Changes to a minibinder against a DUF7726 domain-containing protein

The target is a DUF7726 domain-containing protein from Pleosporineae, possibly a single domain of it.

Target sequence: MLGIKTIPAAKKVATATGKDVVPKVDDIKLAGEEDDAVEVYDTCDEIRRKINAFLKKPGVTAAAFCRAISASHHKTPKKISSTQLSAFRSKKGPYAGNTSAVFYGSYVYFEKLRIKEGKPKSKKRQEMEKIHGVRGGVVTDHLMETFICFGNERPSMDSFGRLTIHKK

Starting binder sequence: MSEENRLRIIALYDGVMPLFEYDPSLPKPPVRLLYAEVDGKRVEPDDPEFDPQIALENSEEIAKQARKAVEKQ

Predicted complex (target, then binder):
Amino acid sequence: MLGIKTIPAAKKVATATGKDVVPKVDDIKLAGEEDDAVEVYDTCDEIRRKINAFLKKPGVTAAAFCRAISASHHKTPKKISSTQLSAFRSKKGPYAGNTSAVFYGSYVYFEKLRIKEGKPKSKKRQEMEKIHGVRGGVVTDHLMETFICFGNERPSMDSFGRLTIHKK
Amino acid sequence: MSEENRLRIIALYDGVMPLFEYDPSLPKPPVRLLYAEVDGKRVEPDDPEFDPQIALENSEEIAKQARKAVEKQ
Repeated sequence: MLGIKTIPAAKKVATATGKDVVPKVDDIKLAGEEDDAVEVYDTCDEIRRKINAFLKKPGVTAAAFCRAISASHHKTPKKISSTQLSAFRSKKGPYAGNTSAVFYGSYVYFEKLRIKEGKPKSKKRQEMEKIHGVRGGVVTDHLMETFICFGNERPSMDSFGRLTIHKK
Repeated sequence: MSEENRLRIIALYDGVMPLFEYDPSLPKPPVRLLYAEVDGKRVEPDDPEFDPQIALENSEEIAKQARKAVEKQ
């Protein structure tokens, strides 16, 4: 149903190179994308890992990647700069950069790419769905959540962005 | 006095998890920043790598949430 493949023998190498380097994913649709409301199931750190790996591929440029993730925004047009990309990449923490257009745009791009390539959800992705599914994914539209505990308790945050309250 | 009676508020703030303690004896706001957790490590309020301005900007909203929690108890 998807993936009509046509390989014209007469095409120049540049066309094949450009398409193979930063694949277009417009043919994949995700629930909520028209409202910039795709549910996100990667931490910011996982998205940074995926960005870093993607940018290491030969021929991939930051500019081409920025155009691809800008196109992942449907309701509010974005023109993501390499400066914004670098700012996101320099942070650390499961929610660090969660309101950045880079975070949401990259998640949507990589999720469409996963589907286009026929790849299954990773174990990490499946665990993220278990942890964050009840609230509709990782928060992308605001910076602060608050929780209550008492003085004999300590909070901790794991690498999945799961808050745990420990007694003693 | 007793730790189990001290109300604390955990905020999640652009990858930083500041911890506040509610103290109604403070003039405004009635919360005190205790520390933050950044990348699993405790960071004290006077650490030069910690920017307390962002936590202070939200301290009134945090105080409102703490007061609501006390009233519900």

Every structure and every effect on binding reported here comes from computation, not from experiment.

1. L12Q. Binder Leu12, in the first strand, rests against target Tyr95 and Met157 and shares a backbone hydrogen bond with target Glu145. The mutant is predicted to bind more weakly, so the starting design remains the incumbent. No reliable placement on the target emerges; a polar amide may suit these hydrophobic neighbors less well in this background.

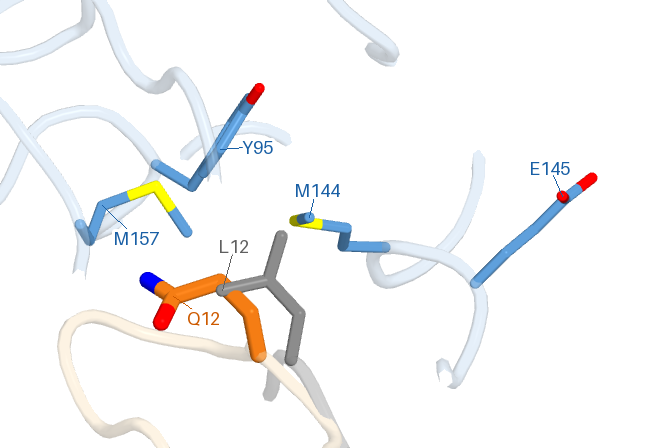
L12Q beside target Tyr95, Glu145 and Met157, with the old side chain gray, the new one orange and target residues blue. The close-ups each come from a single predicted structure, whose polar contacts are dashed; the text counts only contacts that most of the models share.

2. D39Q. Binder Asp39 sits in a loop, where it lies against target Lys92 and forms a salt bridge with it. Predicted binding is improved, and the mutant becomes the incumbent. Gln39 still touches the lysine, without the charge pairing. Elsewhere, binder Glu3 gains a salt bridge to target Lys168, and binder Ile9 loses contact with target Ile148. The original salt bridge appears dispensable, although the local contacts do not explain the gain.

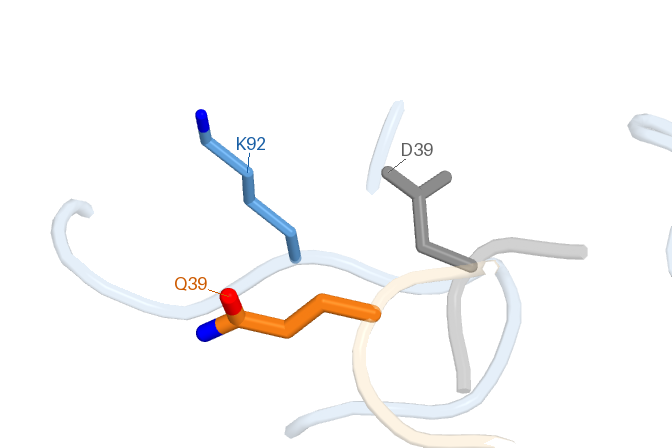
D39Q next to target Lys92.

3. L12Q/E37Y. Binder Leu12 now contacts target Tyr95, Phe147 and Met157, with its backbone bonded to Glu145. Binder Glu37, in the third strand, only grazes target Met157. Predicted binding is sharply reduced, and neither change is kept. The modelled complex is too uncertain to supply contacts, so lost hydrophobic packing at position 12 cannot be told apart from added bulk at 37.

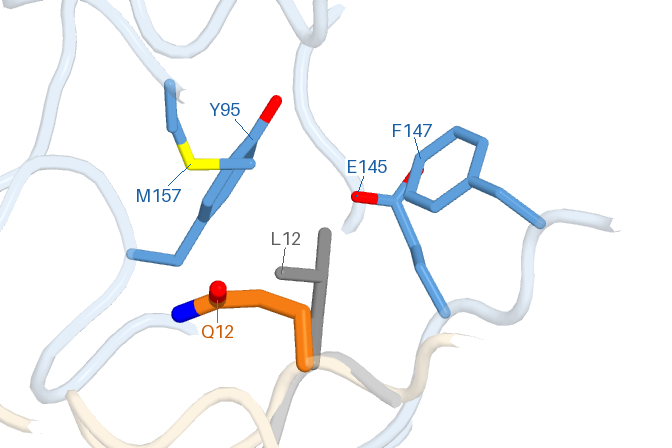
L12Q among target Tyr95, Glu145, Phe147 and Met157.

4. N58T. Asn58, on the binder's helix, leans on target Met144. This mutant is predicted to bind more tightly and takes over as the incumbent. Thr58 keeps the methionine contact, while binder Ile9 regains target Ile148 and binder Glu3 leaves target Asn152. Threonine's methyl group may offer the nonpolar methionine a better surface than the asparagine amide does.

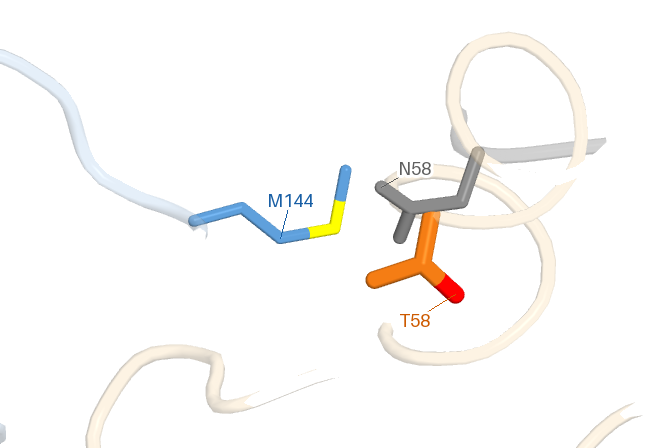
N58T alongside target Met144.

5. L7F. Binder Leu7, early in the first strand, contacts target Phe150 in the incumbent. The mutant is predicted to bind much more weakly, and leucine stays. Phe7 reaches both Ile148 and Phe150 of the target, so the contacts alone do not account for the loss. Perhaps a rigid ring fits poorly where the binder and target strands pair.

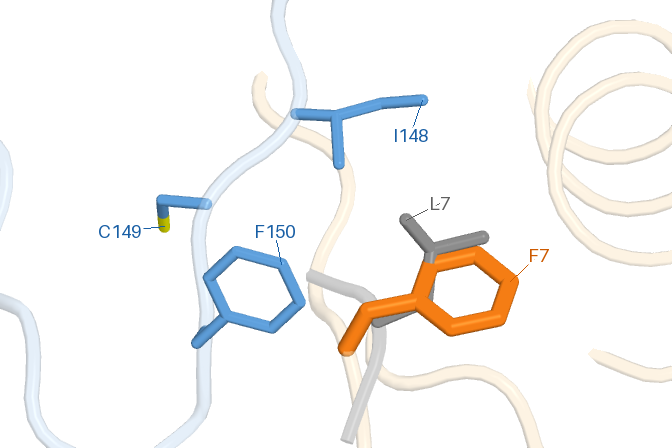
L7F with target Ile148, Cys149 and Phe150.

6. E4Q/L19Y. Binder Glu4, in the N-terminal loop, touches target Asn152, and binder Leu19, in the second strand, sits against target Pro155. Predicted binding is greatly reduced, and the incumbent stands. The mutant has no dependable bound arrangement. Tyrosine could be too large for the space beside the proline, but the two changes are not separated.

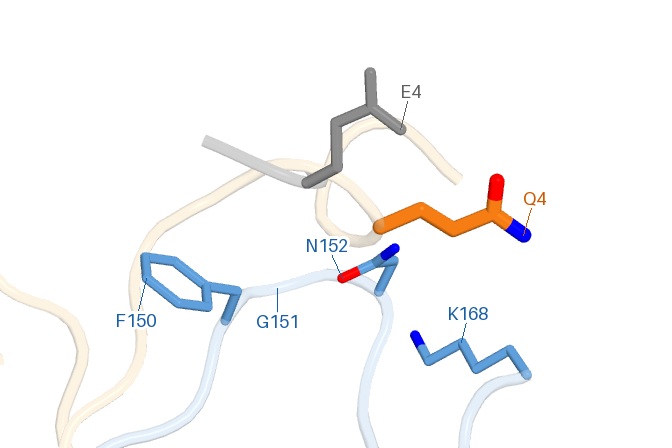
E4Q, laid onto the earlier design's pose, near target Phe150, Gly151, Asn152 and Lys168.

7. E4M/I62H. Binder Glu4 contacts target Asn152, while Ile62 on the binder's helix makes only glancing contact with target Thr146. Much weaker binding is predicted, and both changes are dropped. Where this mutant sits on the target is unclear. Replacing isoleucine with a polar ring might disturb the helix's packing, though this pair alone cannot assign the loss.

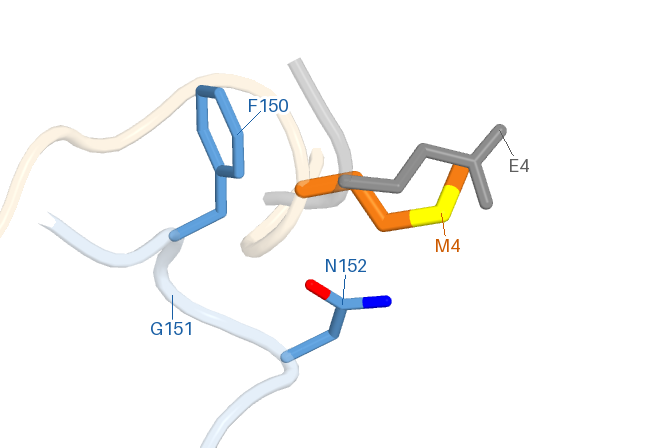
E4M near target Phe150, Gly151 and Asn152.

8. R8Q/P18M. Binder Arg8, in the first strand, pairs its backbone with target Cys149 and lies along Cys149, Phe150 and Gly151. Binder Pro18, in the second strand, has no consistent target contact. The mutant is predicted to bind more tightly, and both changes enter the incumbent. Gln8 retains those contacts and adds hydrogen bonds to target Arg154 and the backbones of target Phe150 and Glu153; Met18 still lacks a regular partner. Binder Leu19 and Tyr35 also gain contact with Arg154, while binder Leu7, Ile9 and Met17 lose target Phe150, Ile148 and Met157, respectively. A neutral amide plausibly approaches Arg154 more easily than another arginine can, and removing proline may regularize the strand. Either change could contribute.

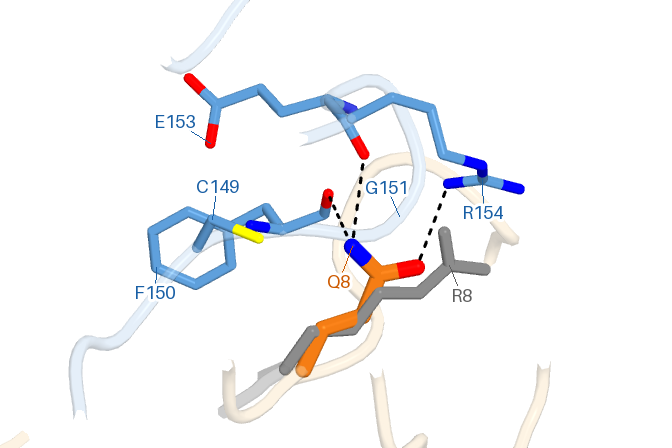
R8Q with target Cys149, Phe150, Gly151, Glu153 and Arg154.

9. E4I/L19I. Binder Glu4 touches target Asn152, and binder Leu19 now spans target Arg154 and Pro155. Predicted binding is reduced, leaving the incumbent in place. Ile4 keeps the asparagine contact, but Ile19 reaches only the proline, and binder Gln8 loses its hydrogen bonds to target Phe150, Glu153 and Arg154. Leucine's shape may help hold Arg154 in that network, although a role for position 4 is not excluded.

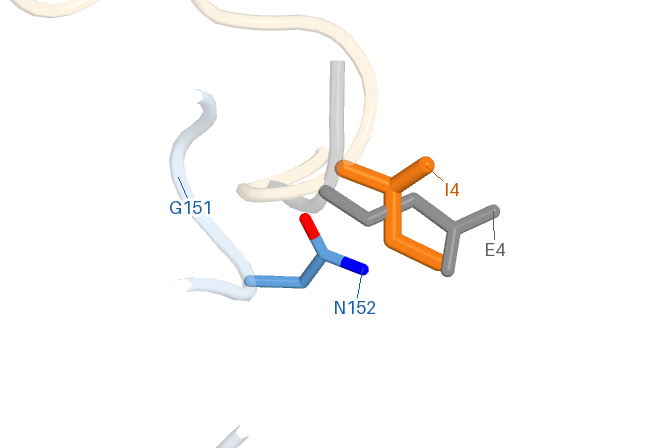
E4I beside target Gly151 and Asn152.

10. E4M. Binder Glu4, the loop residue against target Asn152, is changed alone. Predicted binding is essentially unchanged, and the incumbent keeps glutamate. Met4 makes the same contact, and binder Glu3 adds a backbone hydrogen bond with Asn152. The charge at position 4 seems unimportant, which points toward I62H as the difficulty in mutant 7, though the background differs.

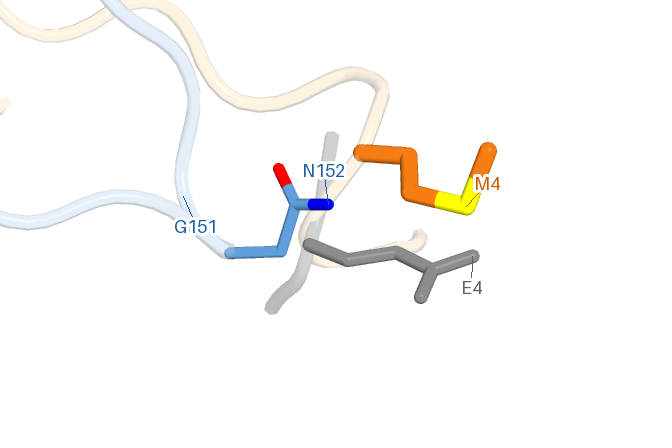
E4M beside target Gly151 and Asn152.

11. L12Q/A69Y. Binder Leu12 contacts target Tyr95, Phe147 and Met157 and bonds to the Glu145 backbone. Ala69, late in the binder's helix, touches target Ile148. Predicted binding is improved, and the double mutant is the new incumbent. Gln12 keeps all but the Phe147 contact, Tyr69 covers target Ile148 and Phe150, and binder Asp14 gains a backbone hydrogen bond with target Leu143. Since L12Q alone lowers predicted binding in the starting design, the ring's wider hydrophobic contact may be compensating for it, but A69Y is not tested alone.

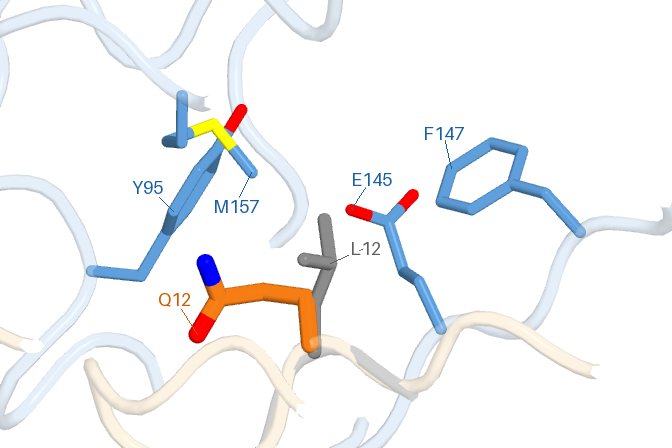
L12Q with target Tyr95, Glu145, Phe147 and Met157.

12. L7Q/Y13G. At opposite ends of the binder's first strand, Leu7 meets target Ile148 and Tyr13 lies over target Leu143 and Met144. The mutant is predicted to bind far more weakly and is set aside. It cannot be placed on the target with any certainty. Both changes remove hydrophobic surface, and glycine may also loosen the strand.

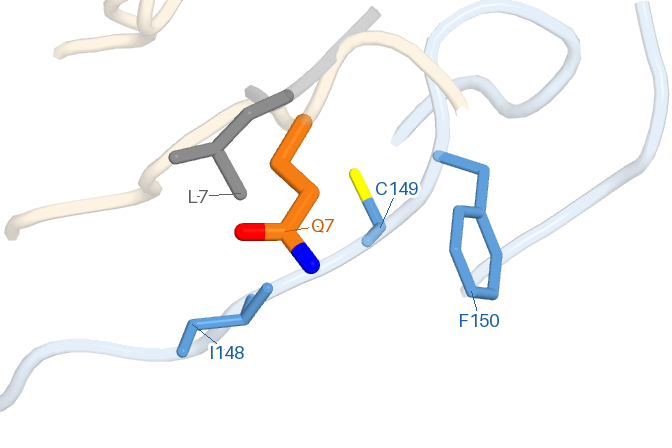
L7Q near target Ile148, Cys149 and Phe150.

13. Y13E/Q65E. Binder Tyr13 covers target Leu143 and Met144, while Gln65 on the binder's helix just brushes target Thr146. Predicted binding is strongly reduced, so the incumbent holds. Glu13 scarcely reaches Met144, and Glu65 remains marginal at Thr146. Binder Asp14 loses both its packing and its backbone bond with Leu143, and binder Gln8 loses its bond to target Phe150. A carboxylate is probably a poor cover for this nonpolar patch, though Q65E may share responsibility.

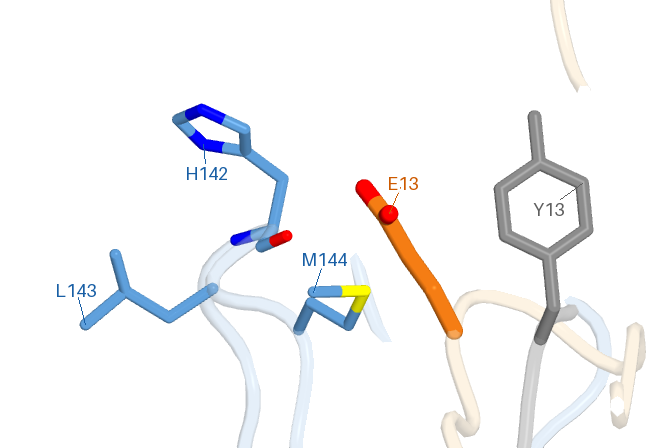
Y13E with target His142, Leu143 and Met144.

14. L7F. Binder Leu7 contacts target Ile148, which binder Tyr69 now also touches. Much weaker binding is predicted, and leucine is retained. This time the model yields no trustworthy complex. Together with mutant 5, the result suggests that hydrophobicity alone is insufficient here and that leucine's size or shape matters.

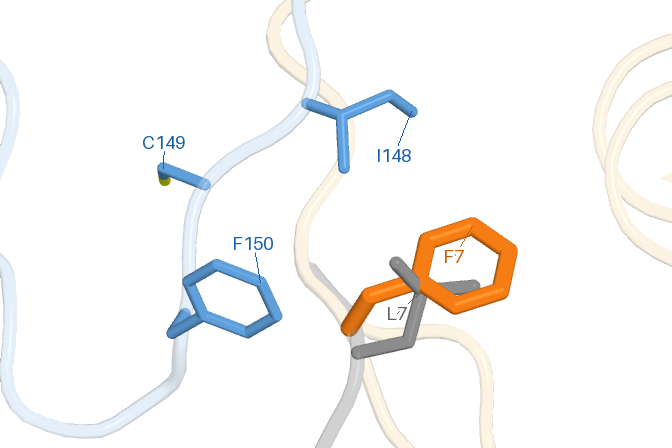
L7F alongside target Ile148, Cys149 and Phe150.

15. Y13T. Binder Tyr13, whose partners are target Leu143 and Met144, is replaced on its own. Predicted binding falls steeply, and the change is discarded. Thr13 touches only Met144. Binder Gln65 gains a hydrogen bond to target Thr146, but binder Gln8 and Asp14 lose theirs to the backbones of target Phe150 and Leu143, and binder Thr58 leaves Met144. Threonine generally suits strands, so the likely problem is its short reach compared with the aromatic ring.

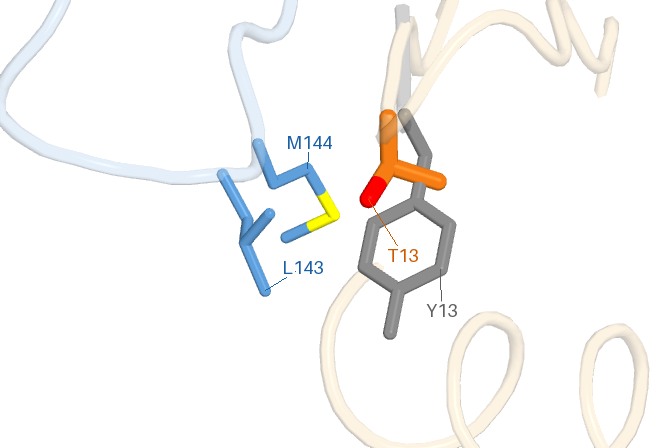
Y13T next to target Leu143 and Met144.

16. N5Y/L19E. Binder Asn5, in the N-terminal loop, lightly touches target Phe150, and binder Leu19 rests on target Arg154 and Pro155. The mutant is predicted to bind much more weakly and is not carried forward. Tyr5 spreads over target Phe150, Gly151 and Asn152, but Glu19 keeps only slight contact with Pro155. Binder Glu4 and Ile10 lose target Asn152 and Phe147, respectively, and binder Gln8 loses its bond to Phe150. Glutamate forms no salt bridge with Arg154, suggesting that this site favors packing over opposite charge, although N5Y could also be disruptive.

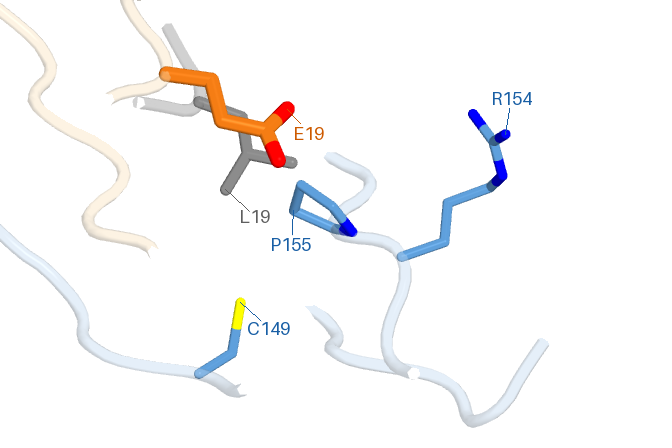
L19E near target Cys149, Arg154 and Pro155.

17. Y13Q/L19V. Binder Tyr13 contacts target Leu143 and Met144, and binder Leu19 contacts target Arg154 and Pro155. Predicted binding is greatly reduced, and the incumbent remains. Gln13 retains only Leu143, and Val19 hardly reaches Pro155. Binder Glu4 gains a backbone bond with target Asn152, but binder Asp14 parts from Leu143 and binder Gln8 loses its bond to target Phe150. Both smaller side chains cover less of the target, and either may underlie the loss.

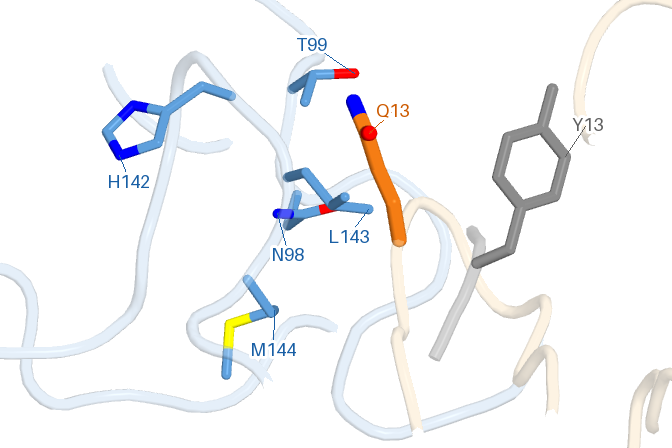
Y13Q among target Asn98, Thr99, His142, Leu143 and Met144.

18. L34F. Binder Leu34, in the third strand, makes no persistent contact with the target. The mutant is predicted to bind far more weakly, so leucine stays. Phe34 skims target Arg154, while binder Gln8 and Glu37 lose hydrogen bonds to the backbones of target Phe150 and Met157, and binder Tyr69 loses contact with Phe150. These scattered losses suggest that the larger ring shifts the binder's own packing or its seating on the target.

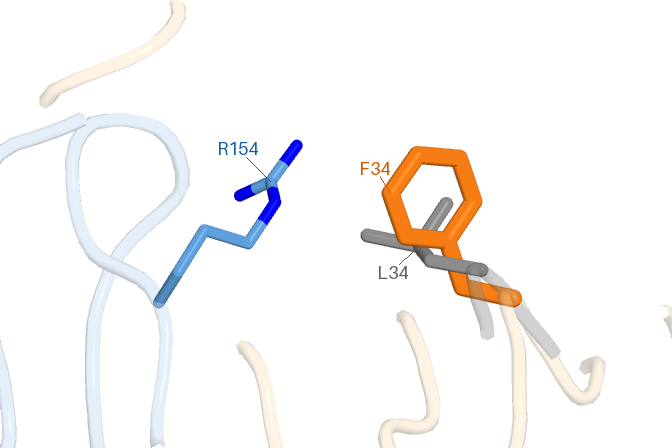
L34F beside target Arg154.

The best design overall is mutant 11, which carries R8Q/L12Q/P18M/D39Q/N58T/A69Y and is predicted to bind much more tightly than the starting design.

Final binder sequence: MSEENRLQIIAQYDGVMMLFEYDPSLPKPPVRLLYAEVQGKRVEPDDPEFDPQIALETSEEIAKQARKYVEKQ

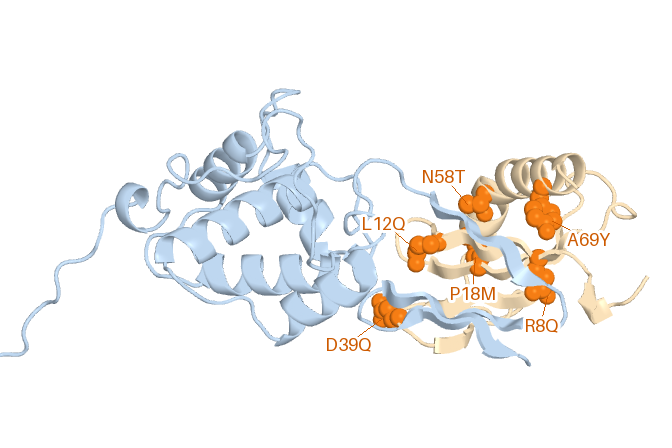
The final complex, with the target pale blue, the binder pale orange and side chains that differ from the start as orange spheres.

The predictions favor a binder whose first strand and flanking loops pair with the target's backbone, with binder Arg6, Gln8, Ile10, Gln12 and Asp14 bonding to target Gly151, Cys149, Phe147, Glu145 and Leu143. Along this stretch they prefer leucine at position 7, against target Ile148, and tyrosine at 13, over target Leu143 and Met144. Binder Ile10 sits in a hydrophobic cluster and Asp14 forms a salt bridge with target Lys91, though neither is varied.

Around target Arg154 and Pro155, the favored arrangement is leucine at binder position 19 and a neutral, hydrogen-bonding glutamine at 8, seen only together with Met18. On the helix, threonine at 58 suits target Met144, and tyrosine at 69 covers target Ile148 and Phe150. Glutamine at 12 appears in an improved design only alongside that tyrosine. Position 39 does better with glutamine than with aspartate, and position 4 tolerates methionine.

The predictions argue against phenylalanine at binder position 7 or 34 and against smaller or charged replacements for Tyr13. Every mutant replacing Leu19 or Ile62 also fares worse, though always with a second change present. New contacts at the edge of the interface seem to count for little when the existing packing and hydrogen bonds are disturbed.